Substitutions in a nanobody designed against reductive dehalogenase subunit A

The target is reductive dehalogenase subunit A from Alphaproteobacteria.

Target sequence: MGGVKAAKMEHEENLAMASSYLVGIGILESCEAHGTIYGGAAWDLEADFYKQVMNDRNRGANGPVPWAADMKAREFTDLLKEAYESHPGEACFACEKNMAD

Starting nanobody, numbered sequentially rather than by an antibody scheme: EVQLLESGGGEVQPGGSLRLSCAASGFTFSERLMSWYRQAPGKQREWVSTINQYGFINYAESVKGRFTISRDNAKNTLYLQMSSLRAEDTAVYYCATSTRKRMFRDESYYDYWGQGTLVTVKP

Backbone model:
Amino acid sequence: MGGVKAAKMEHEENLAMASSYLVGIGILESCEAHGTIYGGAAWDLEADFYKQVMNDRNRGANGPVPWAADMKAREFTDLLKEAYESHPGEACFACEKNMAD
Amino acid sequence: EVQLLESGGGEVQPGGSLRLSCAASGFTFSERLMSWYRQAPGKQREWVSTINQYGFINYAESVKGRFTISRDNAKNTLYLQMSSLRAEDTAVYYCATSTRKRMFRDESYYDYWGQGTLVTVKP
């Protein structure tokens, strides 16, 4: 129970950090009122995206993703794809019927 | 006043190349995402490519491998290098920008548009 629970919590923390990173680089958006994240899964991520994020990761502990410095390339890019796909929609779901812009 | 002015359009043979430019003024160019759209006669305007303020890029499937978007923040200019042109690329090409931070394909999110530049690829 401890090992499975700890691994799940680590993965959830990694997804949160990946989601925050994607907001910071303009791939995802967060709602100022509620902090919800959206705008993902809208198109396929392409080779240029993966090249650019790998450049960020390769800057290591002093770069924009220090939490990913020791991840293998495939692990990091799979994490970003998962985070991107986990925040679908054009608007904050916590806002009412229409997104406030 | 936000202004976007496209240039570089013209007539070209199939397989040819053109470089479009979009001169921007009236806003902080380096902080905005920029997109190219095009509209062929009798068709709806369609998204071509976007480059955001951090340099992330996406392309419509129909232009991947043939078109290259780029920006020069020092010159406040957006570019579209078009190569291997085909008859279906004939359209008026527009540059556009948005006050929102993330990338979009839906044109309704774009607040400011240029007047367009015509590209004609001869049959």

All structures and binding outcomes here are computed predictions, not measurements.

1. Q: Does binding get better or worse when binder Tyr54 is changed to Ala? A: Most likely neither, so the parent sequence, the best design so far, stays. In CDR2, Tyr54 hydrogen bonds to the backbone of target Gly24 and rests against Ile25. Alanine loses the bond but still touches Ile25, while binder Arg100 gains a bond to the backbone of target Glu90. The ring appears dispensable.

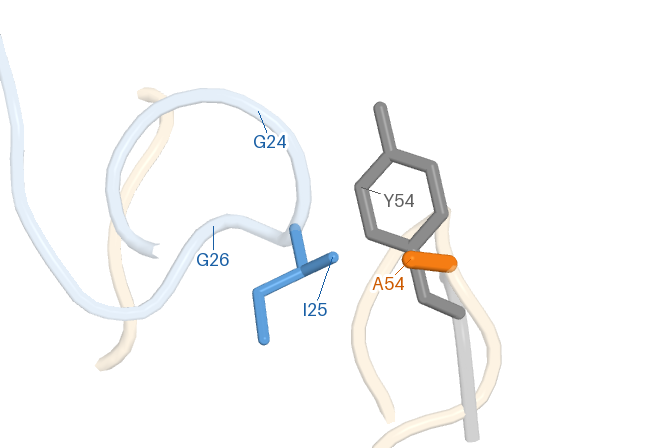
Tyr54 to Ala beside target Gly24, Ile25 and Gly26, with the old side chain gray, the new one orange and target residues blue. Only one of the repeated predictions is pictured each time, with dashes for its possible hydrogen bonds; some don't hold up in repeat predictions, and the text doesn't count them.

2. Q: Does Phe56 to Glu make the binder stickier? A: No, it is predicted to be less sticky. Binder Phe56 lies against target Ile25, Ile27, Phe49, Gln52 and Val53, a largely nonpolar patch. The mutant cannot be placed reliably, but burying a carboxylate there would probably be costly.

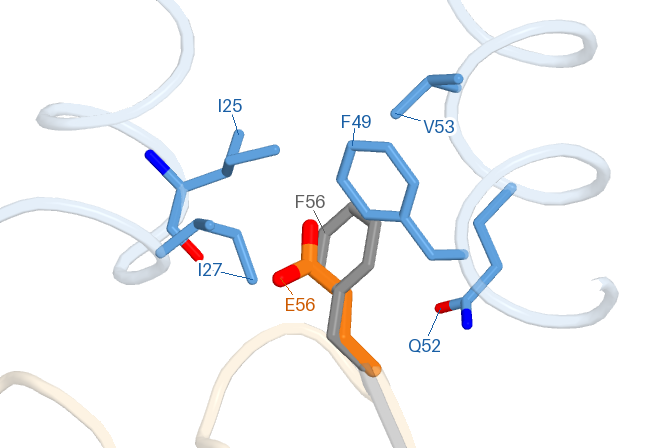
Phe56 to Glu, overlaid on the parent's pose, with target Ile25, Ile27, Phe49, Gln52 and Val53.

3. Q: Is Asn58 to Asp with Met103 to Leu neutral for binding? A: No, the pair is predicted to be detrimental. Both original binder residues touch target Trp43, and Met103 pairs its backbone with that of target Gly26. With no dependable model of the mutant complex, neither the added charge nor the branched side chain can be singled out.

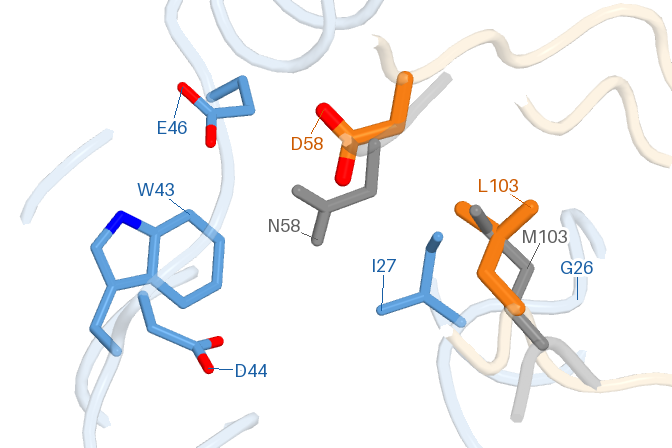
Asn58 to Asp and Met103 to Leu near target Gly26, Trp43, Asp44 and Glu46.

4. Q: True or false: relative to the parent sequence, Phe56 to His would favor binding. A: False; it is expected to disfavor binding. Histidine keeps a ring, but a smaller, more polar one, which may suit target Ile25, Phe49 and Val53 less well. How this mutant sits on the target is uncertain.

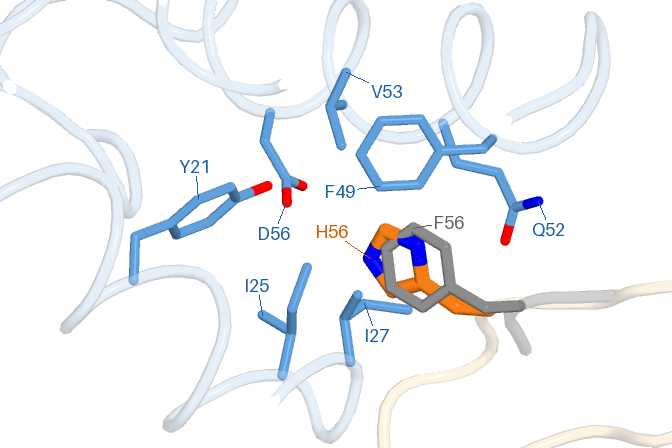
Phe56 to His among target Ile25, Ile27, Phe49, Gln52 and Val53.

5. Q: Is binding better or worse with Asn58 to Phe? A: Far better, the prediction says, and this mutant becomes the parent sequence. Asparagine touches only target Trp43, whereas phenylalanine also reaches Ile27, Asp48 and Phe49. Binder Phe56 gives up Ile27 and Phe49, the backbone of binder Tyr59 bonds to target Asp48, and binder Lys101 forms a salt bridge with target Glu32. The large ring plausibly fills a hydrophobic site that the small amide leaves open.

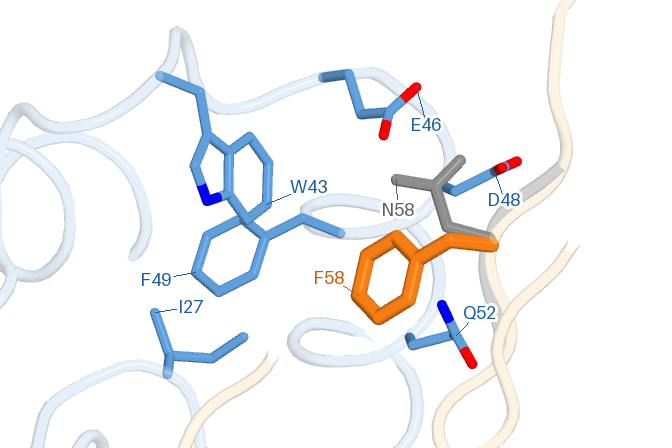
Asn58 to Phe, with the old binder overlaid on the new pose, near target Ile27, Trp43, Asp48 and Phe49.

6. Q: Do Tyr54 to Phe and Ile57 to Lys make the binder stickier? A: No, far less sticky, as modeled. Phe54 keeps target Gly24 and Ile25 but loses Gly26. The backbone bond from Ile57 to target Gln52 dwindles to a glancing contact with lysine, and the hydrogen bonds from binder Tyr59 to target Asp48 and binder Arg102 to target Glu90 disappear. Since position 54 tolerates alanine, lysine is the likelier cause, though it is not tested alone.

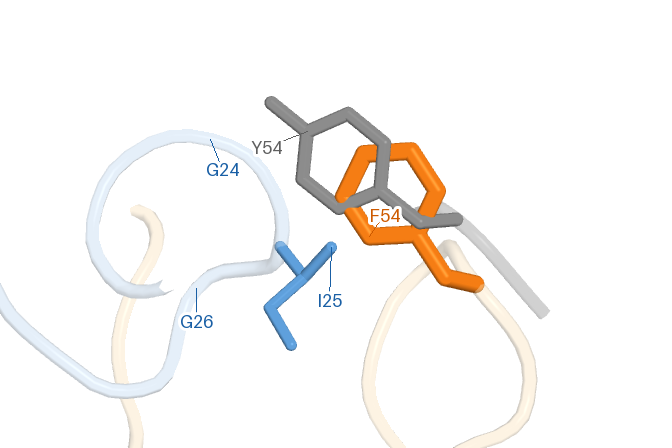
Tyr54 to Phe beside target Gly24, Ile25 and Gly26.

7. Q: Is Ile57 to Asn with Arg105 to Phe a neutral change? A: No, it is computed to be strongly detrimental. Asn57 retains the backbone bond to target Gln52. In CDR3, however, the salt bridge from Arg105 to target Glu46 gives way to a ring that only grazes target Trp43, and binder Met103 loses its contact with that tryptophan. The missing charge pair may explain the result, but either substitution could contribute.

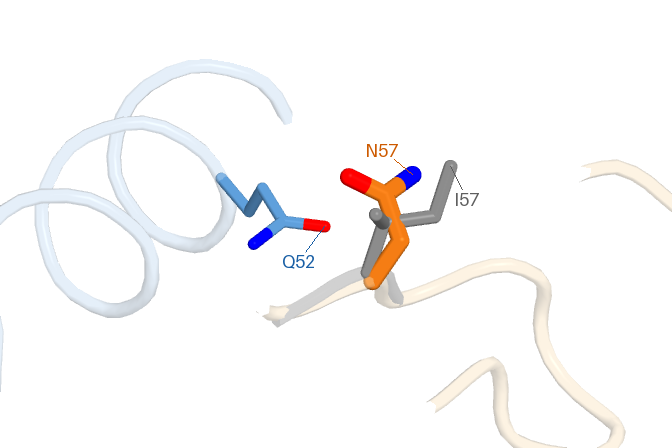
Ile57 to Asn beside target Gln52.

8. Q: True or false: Phe56 to Tyr with Phe58 to Leu would favor binding. A: False; the pair is predicted to disfavor it greatly. In the parent sequence, Phe56 covers target Ile25, Gln52 and Val53, while Phe58 covers target Ile27, Trp43, Asp48 and Phe49. No trustworthy arrangement emerges for the mutant. An added hydroxyl at 56, a smaller side chain at 58, or both may spoil the fit.

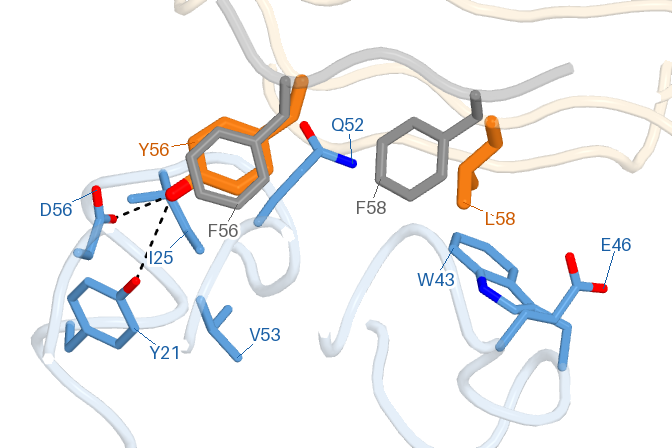
Phe56 to Tyr and Phe58 to Leu near target Ile25, Trp43, Gln52 and Val53.

9. Q: Does binding improve or worsen with Arg102 to Leu and Arg105 to Leu? A: It is expected to worsen sharply. Binder Arg102 lies along target Leu28, Glu29 and Gly39, forms a salt bridge with Glu29 and bonds to the backbone of Glu90. Binder Arg105 pairs with target Glu46. The mutant's placement is unresolved, but removing both positive charges probably leaves CDR3 poorly matched to this acidic surface. That does not show that each arginine is needed.

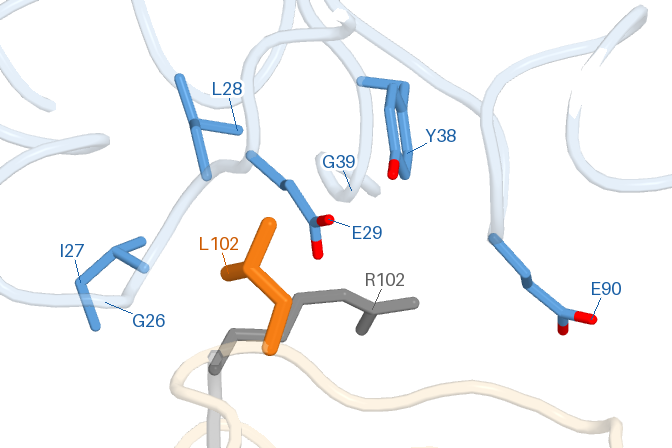
Arg102 to Leu near target Leu28, Glu29, Gly39 and Glu90.

10. Q: Do Phe56 to Tyr and Phe58 to Ala make the binder stickier? A: No, it is predicted to be much less sticky. Ala58 reaches only target Trp43, and Tyr56 leaves target Ile25, Gln52 and Val53 for Ile27 and Phe49. The backbone bonds from binder Ile57 and Tyr59 to target Gln52 and Asp48 vanish, suggesting that CDR2 has shifted. New salt bridges from binder Arg100 and Arg102 apparently cannot compensate.

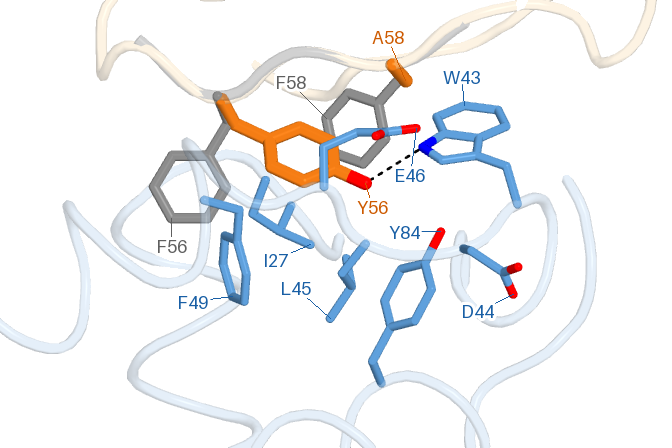
Phe56 to Tyr and Phe58 to Ala, with the old binder overlaid on the new pose, near target Ile27, Trp43 and Phe49.

11. Q: Is Tyr54 to Val neutral as far as binding goes? A: No, it is modeled as beneficial, and it joins the parent sequence. Tyrosine spans target Gly24, Ile25 and Gly26, while valine touches only Ile25. Elsewhere, binder Phe56 reaches target Asp56, and binder Arg100 and Arg102 gain salt bridges to target Glu29 and Glu90, respectively, although binder Lys101 loses its bridge. A compact, branched side chain may let the rest of the interface settle better.

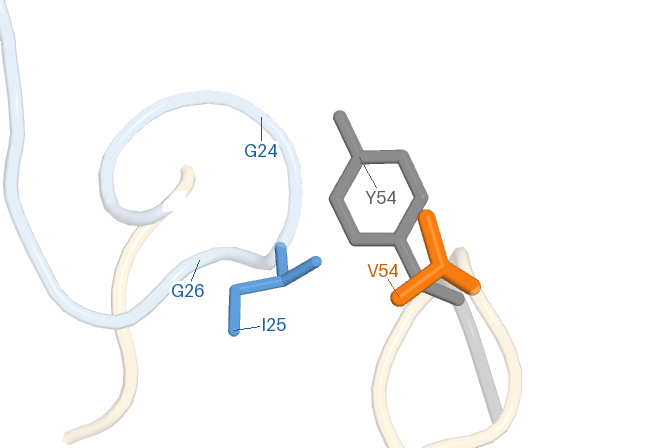
Tyr54 to Val beside target Gly24, Ile25 and Gly26.

12. Q: True or false: Asn52 to Asp would favor binding. A: False; predicted binding is far worse. Binder Asn52 hydrogen bonds to the backbone of target Ile25. Aspartate has nearly the same shape but is charged and lacks the amide's donor group, so it would be a poor partner for a backbone carbonyl. This remains an inference, as the mutant cannot be positioned with confidence.

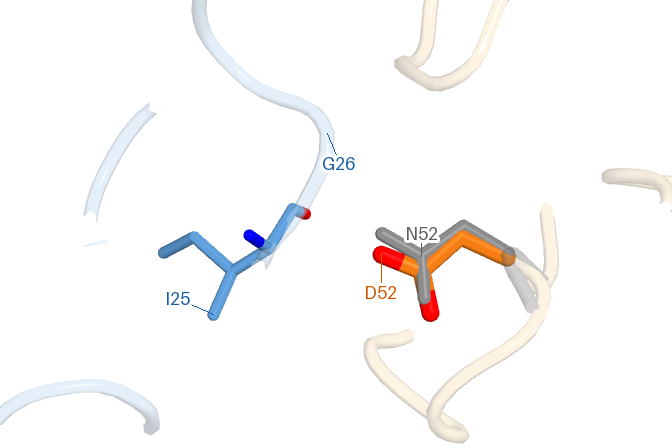
Asn52 to Asp, overlaid on the parent's pose, beside target Ile25 and Gly26.

13. Q: Does binding get worse or better with Phe58 to Asn? A: Much worse, by prediction. In the current parent sequence, the ring presses against target Asp48 and Phe49, whereas asparagine merely brushes Asp48 and Gln52. This reverses the substitution in mutant 5 and supports the value of a large hydrophobic ring here.

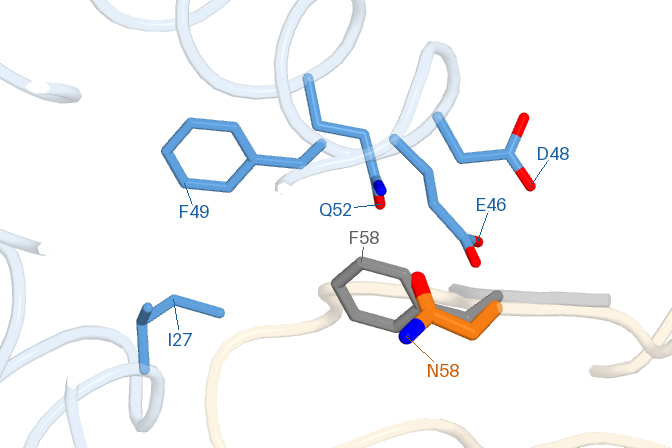
Phe58 to Asn near target Ile27, Asp48, Phe49 and Gln52.

14. Q: Does Phe56 to Asn make the binder stickier? A: No, it is computed to be far less sticky. Binder Phe56 contacts target Ile25, Gln52, Val53 and Asp56, all in helices. The mutant has no clear binding mode, and a short polar amide probably cannot cover that surface.

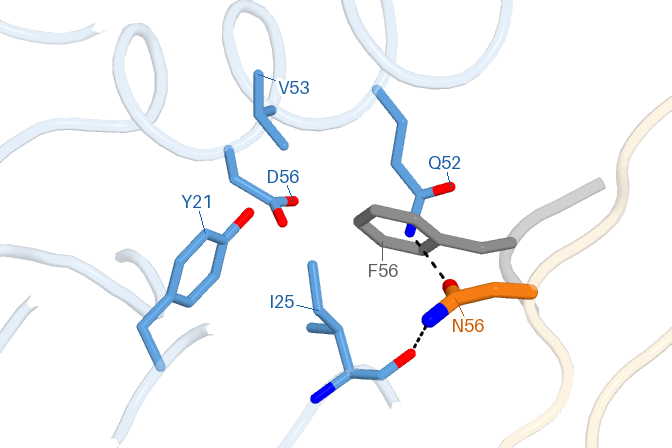
Phe56 to Asn among target Ile25, Gln52, Val53 and Asp56.

15. Q: Is Gly55 to Asn with Met103 to Tyr a neutral change? A: No, it is predicted to be beneficial, and both substitutions carry forward. Position 55 still only skims target Gln52, and position 103 keeps its backbone pairing with target Gly26. Binder Arg102 gains a bond to the backbone of target Gly39, while binder Arg100 loses its bridge to target Glu29. These contacts do not clearly explain the gain or show which substitution supplies it.

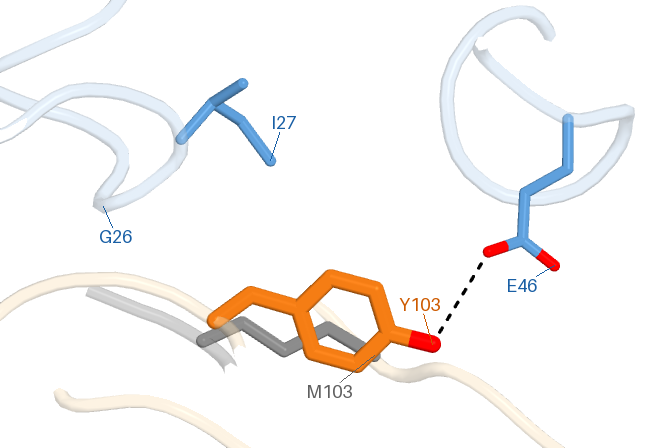
Met103 to Tyr near target Gly26, Ile27 and Glu46.

16. Q: True or false: Arg102 to Ala with Ser108 to Lys would favor binding. A: True, as modeled, and both are kept. Ala102 gives up the salt bridge to target Glu29 and the contact with Gly39, yet still lies against Leu28 and Glu29 and bonds to Glu29 through its own backbone. Ser108 has no lasting contact, whereas Lys108 forms a salt bridge with target Glu90. Binder Phe58 and Tyr103 also engage target Trp43, and binder Phe104 meets target Ala42. Relocating the positive charge may help CDR3 fit, but neither substitution can take the credit alone.

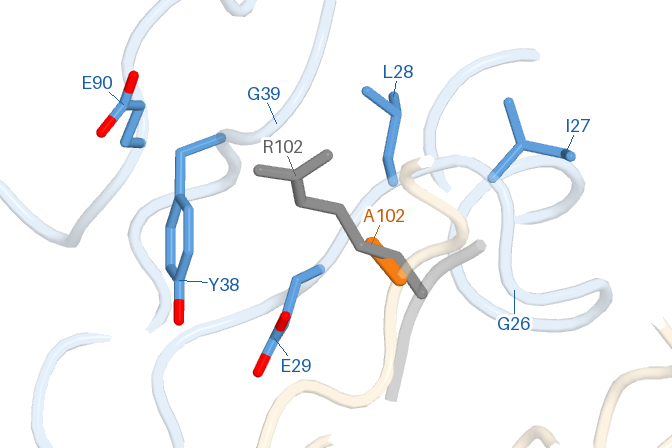
Arg102 to Ala near target Leu28, Glu29, Gly39 and Glu90.

The best design, predicted to bind far better than the start, combines Tyr54 to Val, Gly55 to Asn, Asn58 to Phe, Arg102 to Ala, Met103 to Tyr and Ser108 to Lys.

Final sequence: EVQLLESGGGEVQPGGSLRLSCAASGFTFSERLMSWYRQAPGKQREWVSTINQVNFIFYAESVKGRFTISRDNAKNTLYLQMSSLRAEDTAVYYCATSTRKAYFRDEKYYDYWGQGTLVTVKP

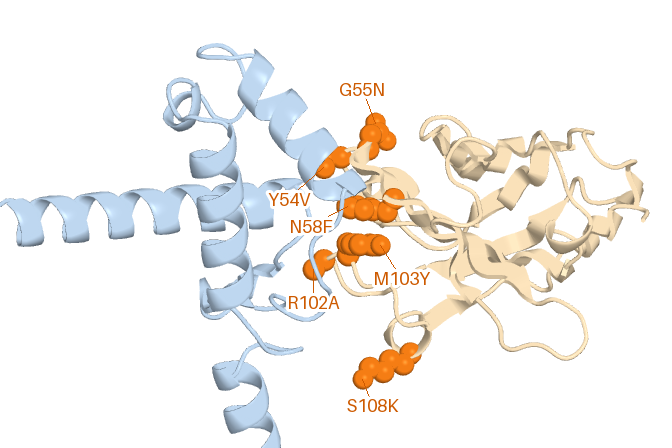
The final complex, with the target pale blue, the binder pale orange and side chains that differ from the start as orange spheres.

Against this target, the predictions favor phenylalanines at binder positions 56 and 58, the first on target Ile25, Gln52 and Val53, the second on target Ile27, Trp43, Asp48 and Phe49. Nearby, they favor a neutral amide at 52 and a compact valine at 54, both meeting target Ile25. The backbones of binder Ile57 and Tyr59 hold target Gln52 and Asp48.

In CDR3, the favored design runs the backbone of residues 101 to 103 along target Glu29, Gly26 and Trp43. Binder Lys101, Arg105 and Lys108 supply positive charges for target Glu32, Glu46 and Glu90, respectively, and position 102 can be small, at least alongside Lys108.

The predictions argue against smaller or polar side chains at binder 56 and 58, and against aspartate at 52. Replacing binder Ile57 or Arg105 also looks risky, although that evidence comes only from paired substitutions.